# Reading a nanobody interface on an AA1-like domain

A glutamate sits on one of the helices of this site, a negative charge near a lysine and a largely nonpolar patch of phenylalanine, leucine and glycine. The target is an AA1-like domain-containing protein from Teratosphaeria destructans, and the binder is a 119-residue nanobody. Nothing here is measured: the structures are predicted, and every verdict on binding is inferred from them.

Target sequence: MYTSLLTLTLALATSTPITALSIQSRSTTVAQGTQSCKAKDSGNAITYTVFIGSPFDGDFCHTIQHTINSELGLSKQDIKSGTGTIEWRDCDSHASGQNYKLLFEYQHNHGAEINKALHGLFPSINGFNCPHH

Starting nanobody: QVQLVESGGGLVQPGGSLRLSCAASGFTLSSAYNYWVRQAPGKGPEWLSHMNYDGSTIKYTDSVKGRFTISRDNAKNTLYLQMNSLKPDDTAVYYCVAPIAGTTPNSYWGQGTQVTVSS

Modelled complex:
Amino acid sequence: MYTSLLTLTLALATSTPITALSIQSRSTTVAQGTQSCKAKDSGNAITYTVFIGSPFDGDFCHTIQHTINSELGLSKQDIKSGTGTIEWRDCDSHASGQNYKLLFEYQHNHGAEINKALHGLFPSINGFNCPHH
Amino acid sequence: QVQLVESGGGLVQPGGSLRLSCAASGFTLSSAYNYWVRQAPGKGPEWLSHMNYDGSTIKYTDSVKGRFTISRDNAKNTLYLQMNSLKPDDTAVYYCVAPIAGTTPNSYWGQGTQVTVSS
């Protein structure tokens, strides 16, 4: 008897746009087994921000970076000399250890190689969607 | 239970050939990256070659490019390293490695197979 049509109408009106917008604007956390990849074009480079829904392990960051660098055709010597132009800024814990956060810059048109590397390292995640700029 | 078991190592003369095998059980090699790594006495590990999960990308370190060939038989769940024109500097323990997130550690390693190149 408490669920009148008026009460239901008010609940629908107040529940969708503001709550969804507030969550998206303040949170970059992804659920376990999911991912997000955003790319920002600064003109000279693409900045990738990747969140990975897997329990964080800091020792695995070396493997992630090596595998991405290798898919991009970069040697250890290229990276040490700065020849490859990749700039790793972050491979760190996020969402209280429930996510990885990756932050790095590279040349245009390499999203496919990044997606391939990440899928192979996180096979329980059904693909990555870093843009192909 | 995941296992990687290397075999095919041994003693060989310079200029000789060996074929290493890595038999996997407890997971499918074609679901992950597959690496060959070696460790010579008194040195750190050296990543030699890898193959991605669908076989579309194969990479080699410069010191073995043109002499070593990575391949995989998915029906046998087995990774191979064909080693030709072997040199004394190739003497090492050879490991196959499968890096997979969510394991502890986040890579599976075999026990290794010894390759010795000596006249």

Numbering runs sequentially along each chain, with no antibody scheme. Each round edits the parent sequence, meaning the best design so far.

## CDR1 and CDR2 against the helices

Round 1 is Y33V in CDR1, and compared with the parent sequence it shows a predicted gain in affinity. The tyrosine lies against target T67, E71, A117 and G120 and hydrogen-bonds to E71. Valine keeps only G120, but adds a backbone-to-backbone hydrogen bond there. Meanwhile, binder H50 settles against target S70 and bonds to E71, and binder N52 reaches the backbone of target K116. The smaller side chain probably lets the loops reseat. V33 goes forward.

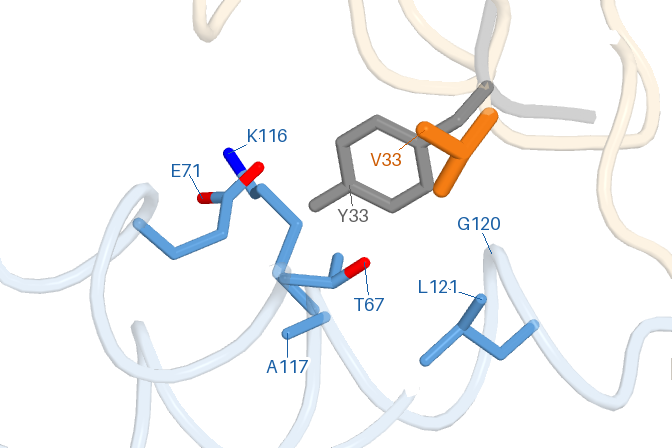
Y33V, with the old side chain in gray, the new one in orange, and target residues including T67, E71 and G120 in blue. Dashes in these pictures mark polar contacts in a single prediction; the text goes by what most predictions agree on, which may be fewer bonds.

Round 2 combines Y53K and T57Y in CDR2, which the prediction finds strongly detrimental to binding. In the parent, Y53 covers target K116, H119 and G120, while T57 hydrogen-bonds to E71. The variant has no reliable docking, so its contacts are unknown. A lysine facing K116 could be repelled, but either edit may be responsible.

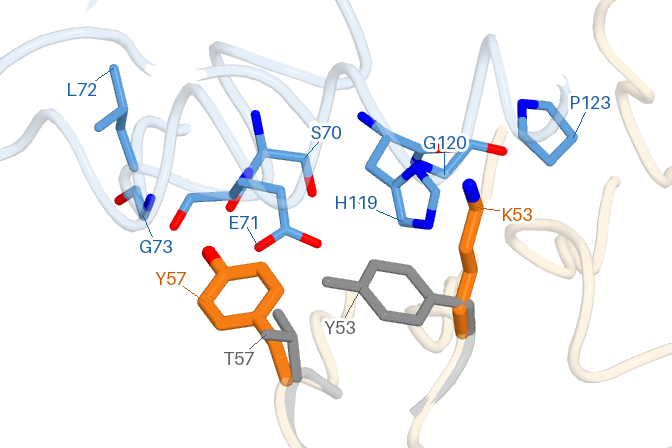
Y53K and T57Y overlaid on the parent's pose, near target E71, H119 and G120.

## CDR3 at the F60 patch, with edits in the neighboring loops

Round 3 pairs N52K in CDR2 with N106H in CDR3, and honestly the modelled mutant looks like a big step backward. N52 bonds to target E71 and the K116 backbone, while N106 bonds to target D57 and rests on F60. Both short amides are replaced by larger groups that may not fit the same geometry, and no convincing complex emerges.

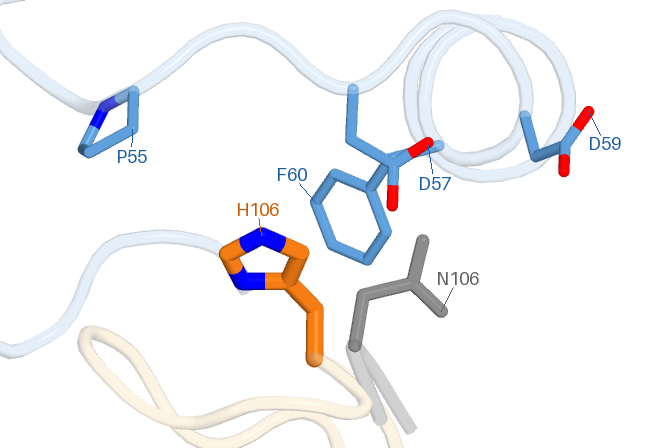
N106H placed on the parent's pose, beside target D57 and F60.

With Y35N and A101G in round 4, binding is expected to fall sharply. Y35 in CDR1 touches target H66 and hydrogen-bonds to T67. A101 in CDR3 sits on F60 and F122, with a backbone bond to L121. Asparagine has less reach, and glycine loses a methyl group and loosens the loop. Either could explain the uncertain placement.

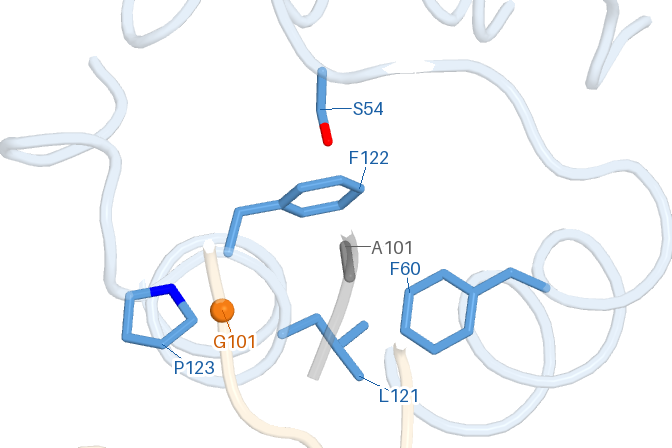
A101G superimposed on the parent's pose, near target F60, L121 and F122.

Round 5 brings V33L and N106M, and the binder shows a large predicted loss of affinity, with no dependable pose. V33 sits on target G120, but size alone is a poor explanation, since the larger tyrosine docks there in the starting design. Methionine cannot reproduce the N106 side chain's hydrogen bonding near target D57, which may contribute.

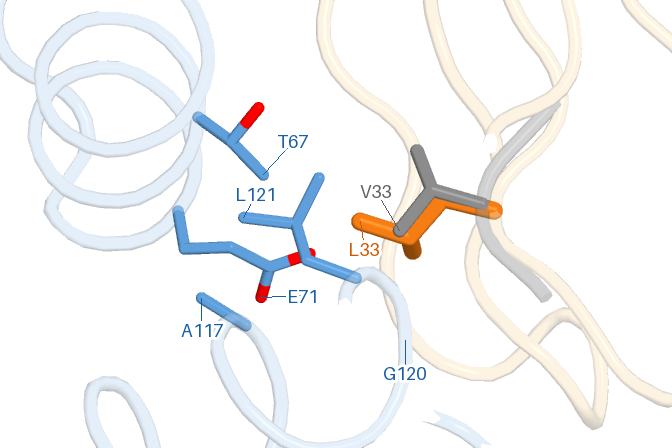
V33L laid onto the parent's pose, among target T67, E71, A117, G120 and L121.

In round 6, A32Y with T57K is computed to be very harmful to binding. A32 in CDR1 only grazes target G120 and P123, and T57 bonds to E71. Lysine might pair with E71, but it would also approach target K116, and a ring at 32 may need too much room. Without a trustworthy model, both remain guesses.

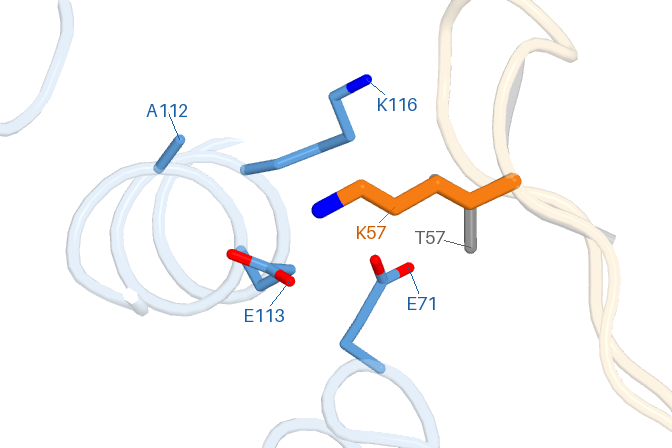
T57K overlaid on the parent's pose, near target E71, E113 and K116.

Round 7 is P99F alone, and it looks like a major setback in the prediction. This CDR3 proline nestles against target F60, T63 and L121. Phenylalanine is also nonpolar, yet the variant finds no well-defined binding mode. I would infer that the spot needs a compact residue, proline's backbone constraint, or both.

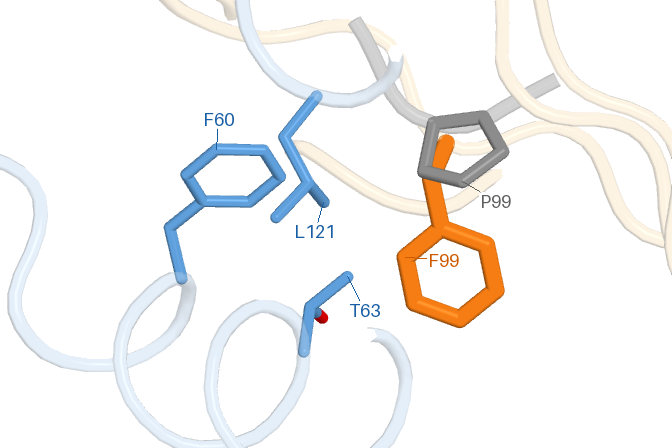
P99F with target F60, T63 and L121.

Once D54E and N106R are made in round 8, binding is expected to drop far below the parent's. D54 in CDR2 forms a salt bridge with target K116, and glutamate keeps the charge but extends it. Arginine at 106 could in principle pair with target D57. Both look reasonable on charge, so the parent's contacts do not explain why the docking becomes unreliable.

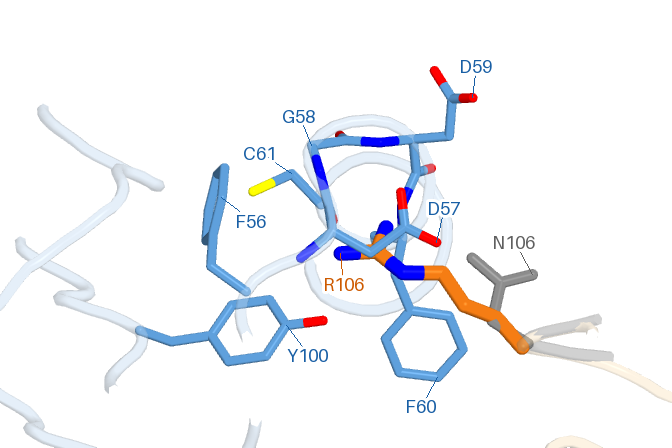
N106R placed on the parent's pose, near target D57, D59 and F60.

Round 9 introduces H50N and N106E, with a steep predicted loss of affinity. H50 in CDR2 hydrogen-bonds to target S70 and E71, and the shorter asparagine may not reach them. Glutamate at 106 would put a negative charge beside target D57. The complex is too uncertain to tell which matters.

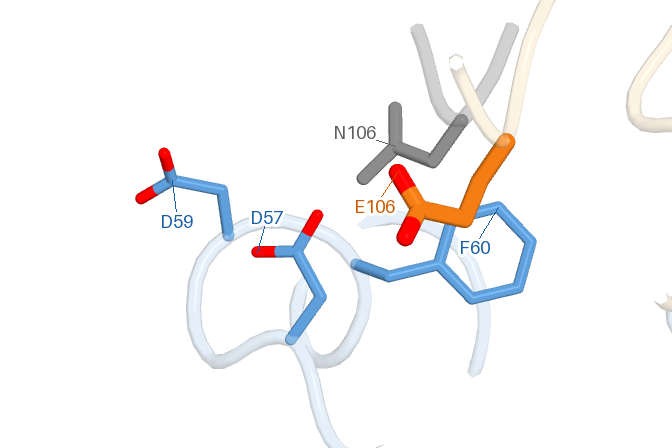
N106E superimposed on the parent's pose, beside target D57, D59 and F60.

## The K116 face and the loop around target D57

Round 10 tries Y53M and S56R, both in CDR2, and the pair is modelled as severely detrimental. Methionine removes the flat ring covering target K116, H119 and G120. Arginine replaces the serine that hydrogen-bonds to K116 with a like charge. Either could account for the lack of a credible pose.

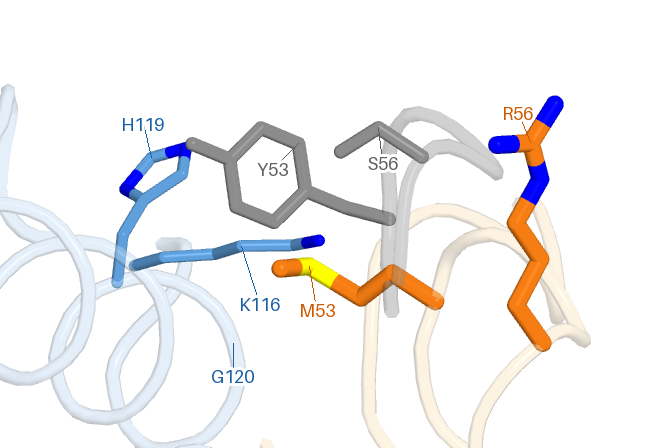
Y53M and S56R with target K116, H119 and G120.

Round 11 combines T57D and N106S, and this mutant looks like an improvement in predicted binding. Binder D57 gives up threonine's hydrogen bond to target E71 and sits close to that like charge, but gains a salt bridge with K116. S106 packs against target D57 and F60 and makes a backbone hydrogen bond with that aspartate. Elsewhere, binder A32 settles on P123, while Y35 leaves H66 and H50 leaves S70. The gains apparently outweigh the losses, and both edits go forward.

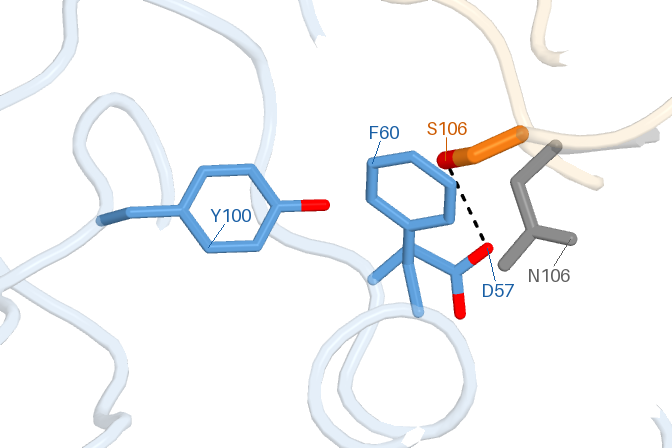
N106S, with the old binder laid onto the new pose, beside target D57, F60 and Y100.

Round 12 reverts one of them with S106N, and binding is expected to decrease greatly. Asparagine still touches target D57 and F60 and hydrogen-bonds to target Y100, but the backbone bond with D57 is gone. This isolates serine as important in this parent, perhaps because it lets the loop sit closer. Asparagine serves in the earlier parents, so the preference may depend on context.

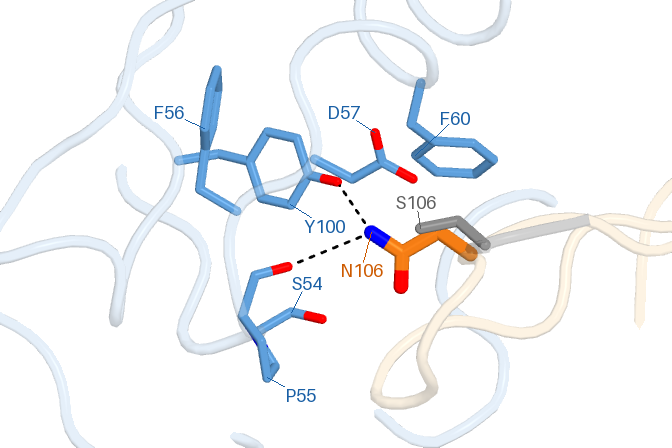
S106N among target D57, F60 and Y100.

Round 13 makes Y53H and P105N, and the binder shows a heavy predicted loss of affinity and no settled pose. Histidine offers a smaller, more polar ring to target K116, H119 and G120. P105 in CDR3 merely brushes target D57, but its rigidity may position S106. The two effects cannot be separated.

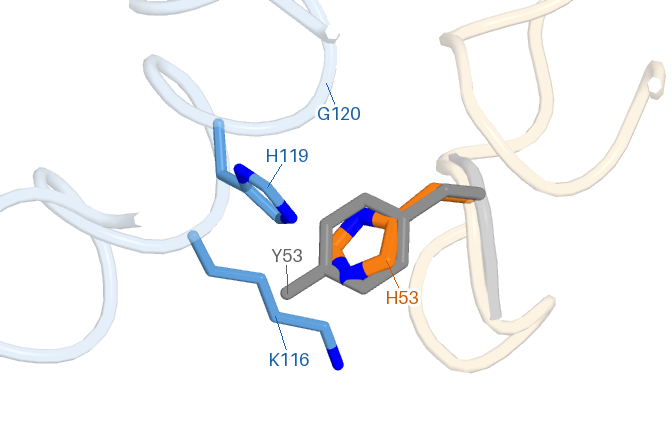
Y53H overlaid on the parent's pose, near target K116, H119 and G120.

## The helix carrying T67 and E71

For binding, round 14's S31T and H50K are predicted to be highly detrimental. S31 in CDR1 hardly reaches target P123, whereas H50 hydrogen-bonds to E71. Lysine complements that charge but is longer and more flexible, so geometry may matter more than charge here. The docking is unresolved, and S31T cannot be excluded as the cause.

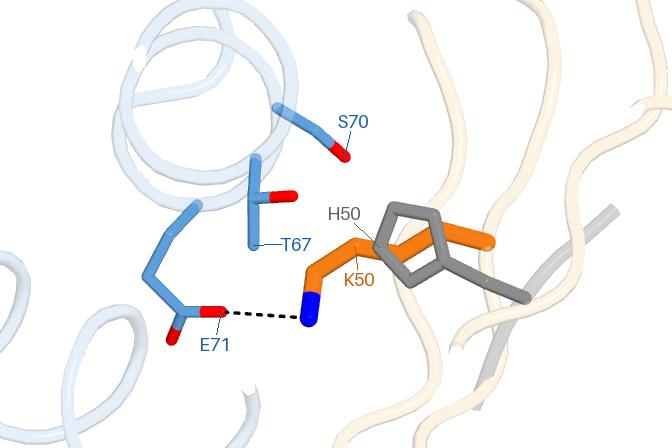
H50K with target T67, S70 and E71.

Round 15 is Y35P, which honestly looks like a long step backward in the model. Y35 now rests on target T63 and hydrogen-bonds to T67. Proline removes the ring and hydroxyl and could also distort the binder's own strand, so the missing stable pose may reflect folding as well as lost contact.

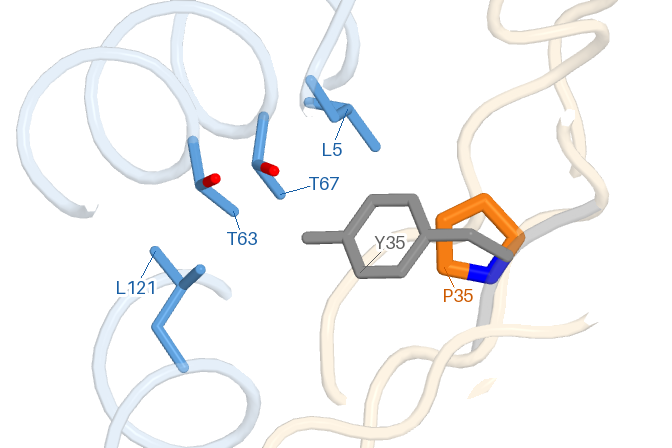
Y35P laid onto the parent's pose, near target T63, T67 and L121.

With V33Y and D57W on the binder in round 16, binding is expected to increase. Y33 keeps valine's contacts with target G120 and L121, including the G120 backbone bond. It also covers T67, E71 and A117 and hydrogen-bonds to E71. W57 gives up the K116 salt bridge, but removes the like charge near E71 and spreads across E71, E113, K116 and A117. Broader packing plausibly explains the gain, though neither edit is tested alone. Both are kept, so round 1's preference for valine need not hold in other backgrounds.

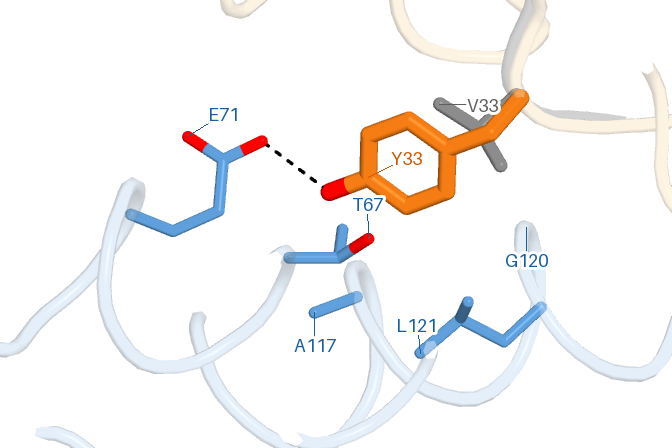
V33Y among target T67, E71, A117, G120 and L121.

## What this target wants

The round 16 design is the overall best, with a confidently modelled interface and far better predicted binding than the start. Its net changes are just T57W and N106S.

Final nanobody: QVQLVESGGGLVQPGGSLRLSCAASGFTLSSAYNYWVRQAPGKGPEWLSHMNYDGSWIKYTDSVKGRFTISRDNAKNTLYLQMNSLKPDDTAVYYCVAPIAGTTPSSYWGQGTQVTVSS

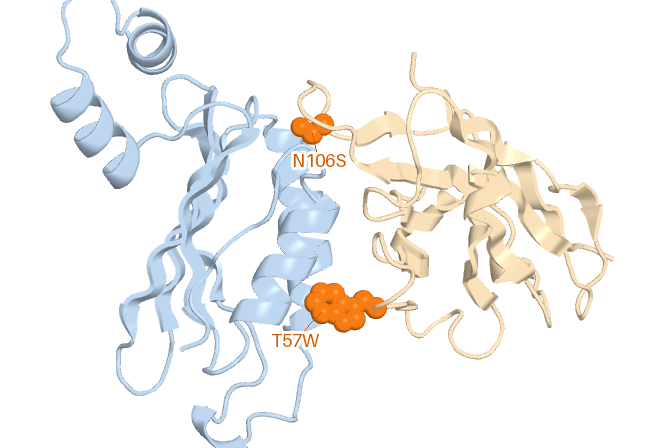
The final complex, with the target in pale blue, the binder in pale orange, and side chains that differ from the start as orange spheres.

The predictions favor aromatic coverage of the target's helices: binder Y33 and W57 around E71 and A117, Y35 on T63 and T67, and Y53 across K116, H119 and G120. They favor neutral hydrogen-bond partners for target E71, from binder Y33 and H50, and short polar or acidic partners for K116, from S56 and D54. In CDR3, they favor compact residues: P99 on target F60 and L121, A101 by P123 and S124, and S106 against D57, F60 and Y100.

The clearest things to avoid are phenylalanine at binder 99, proline at 35 and, in the round 11 background, asparagine at 106. Every variant adding lysine or arginine also fares badly in the predictions, as do those with larger residues at 106. Those all involve paired edits, so treat them as cautions rather than rules.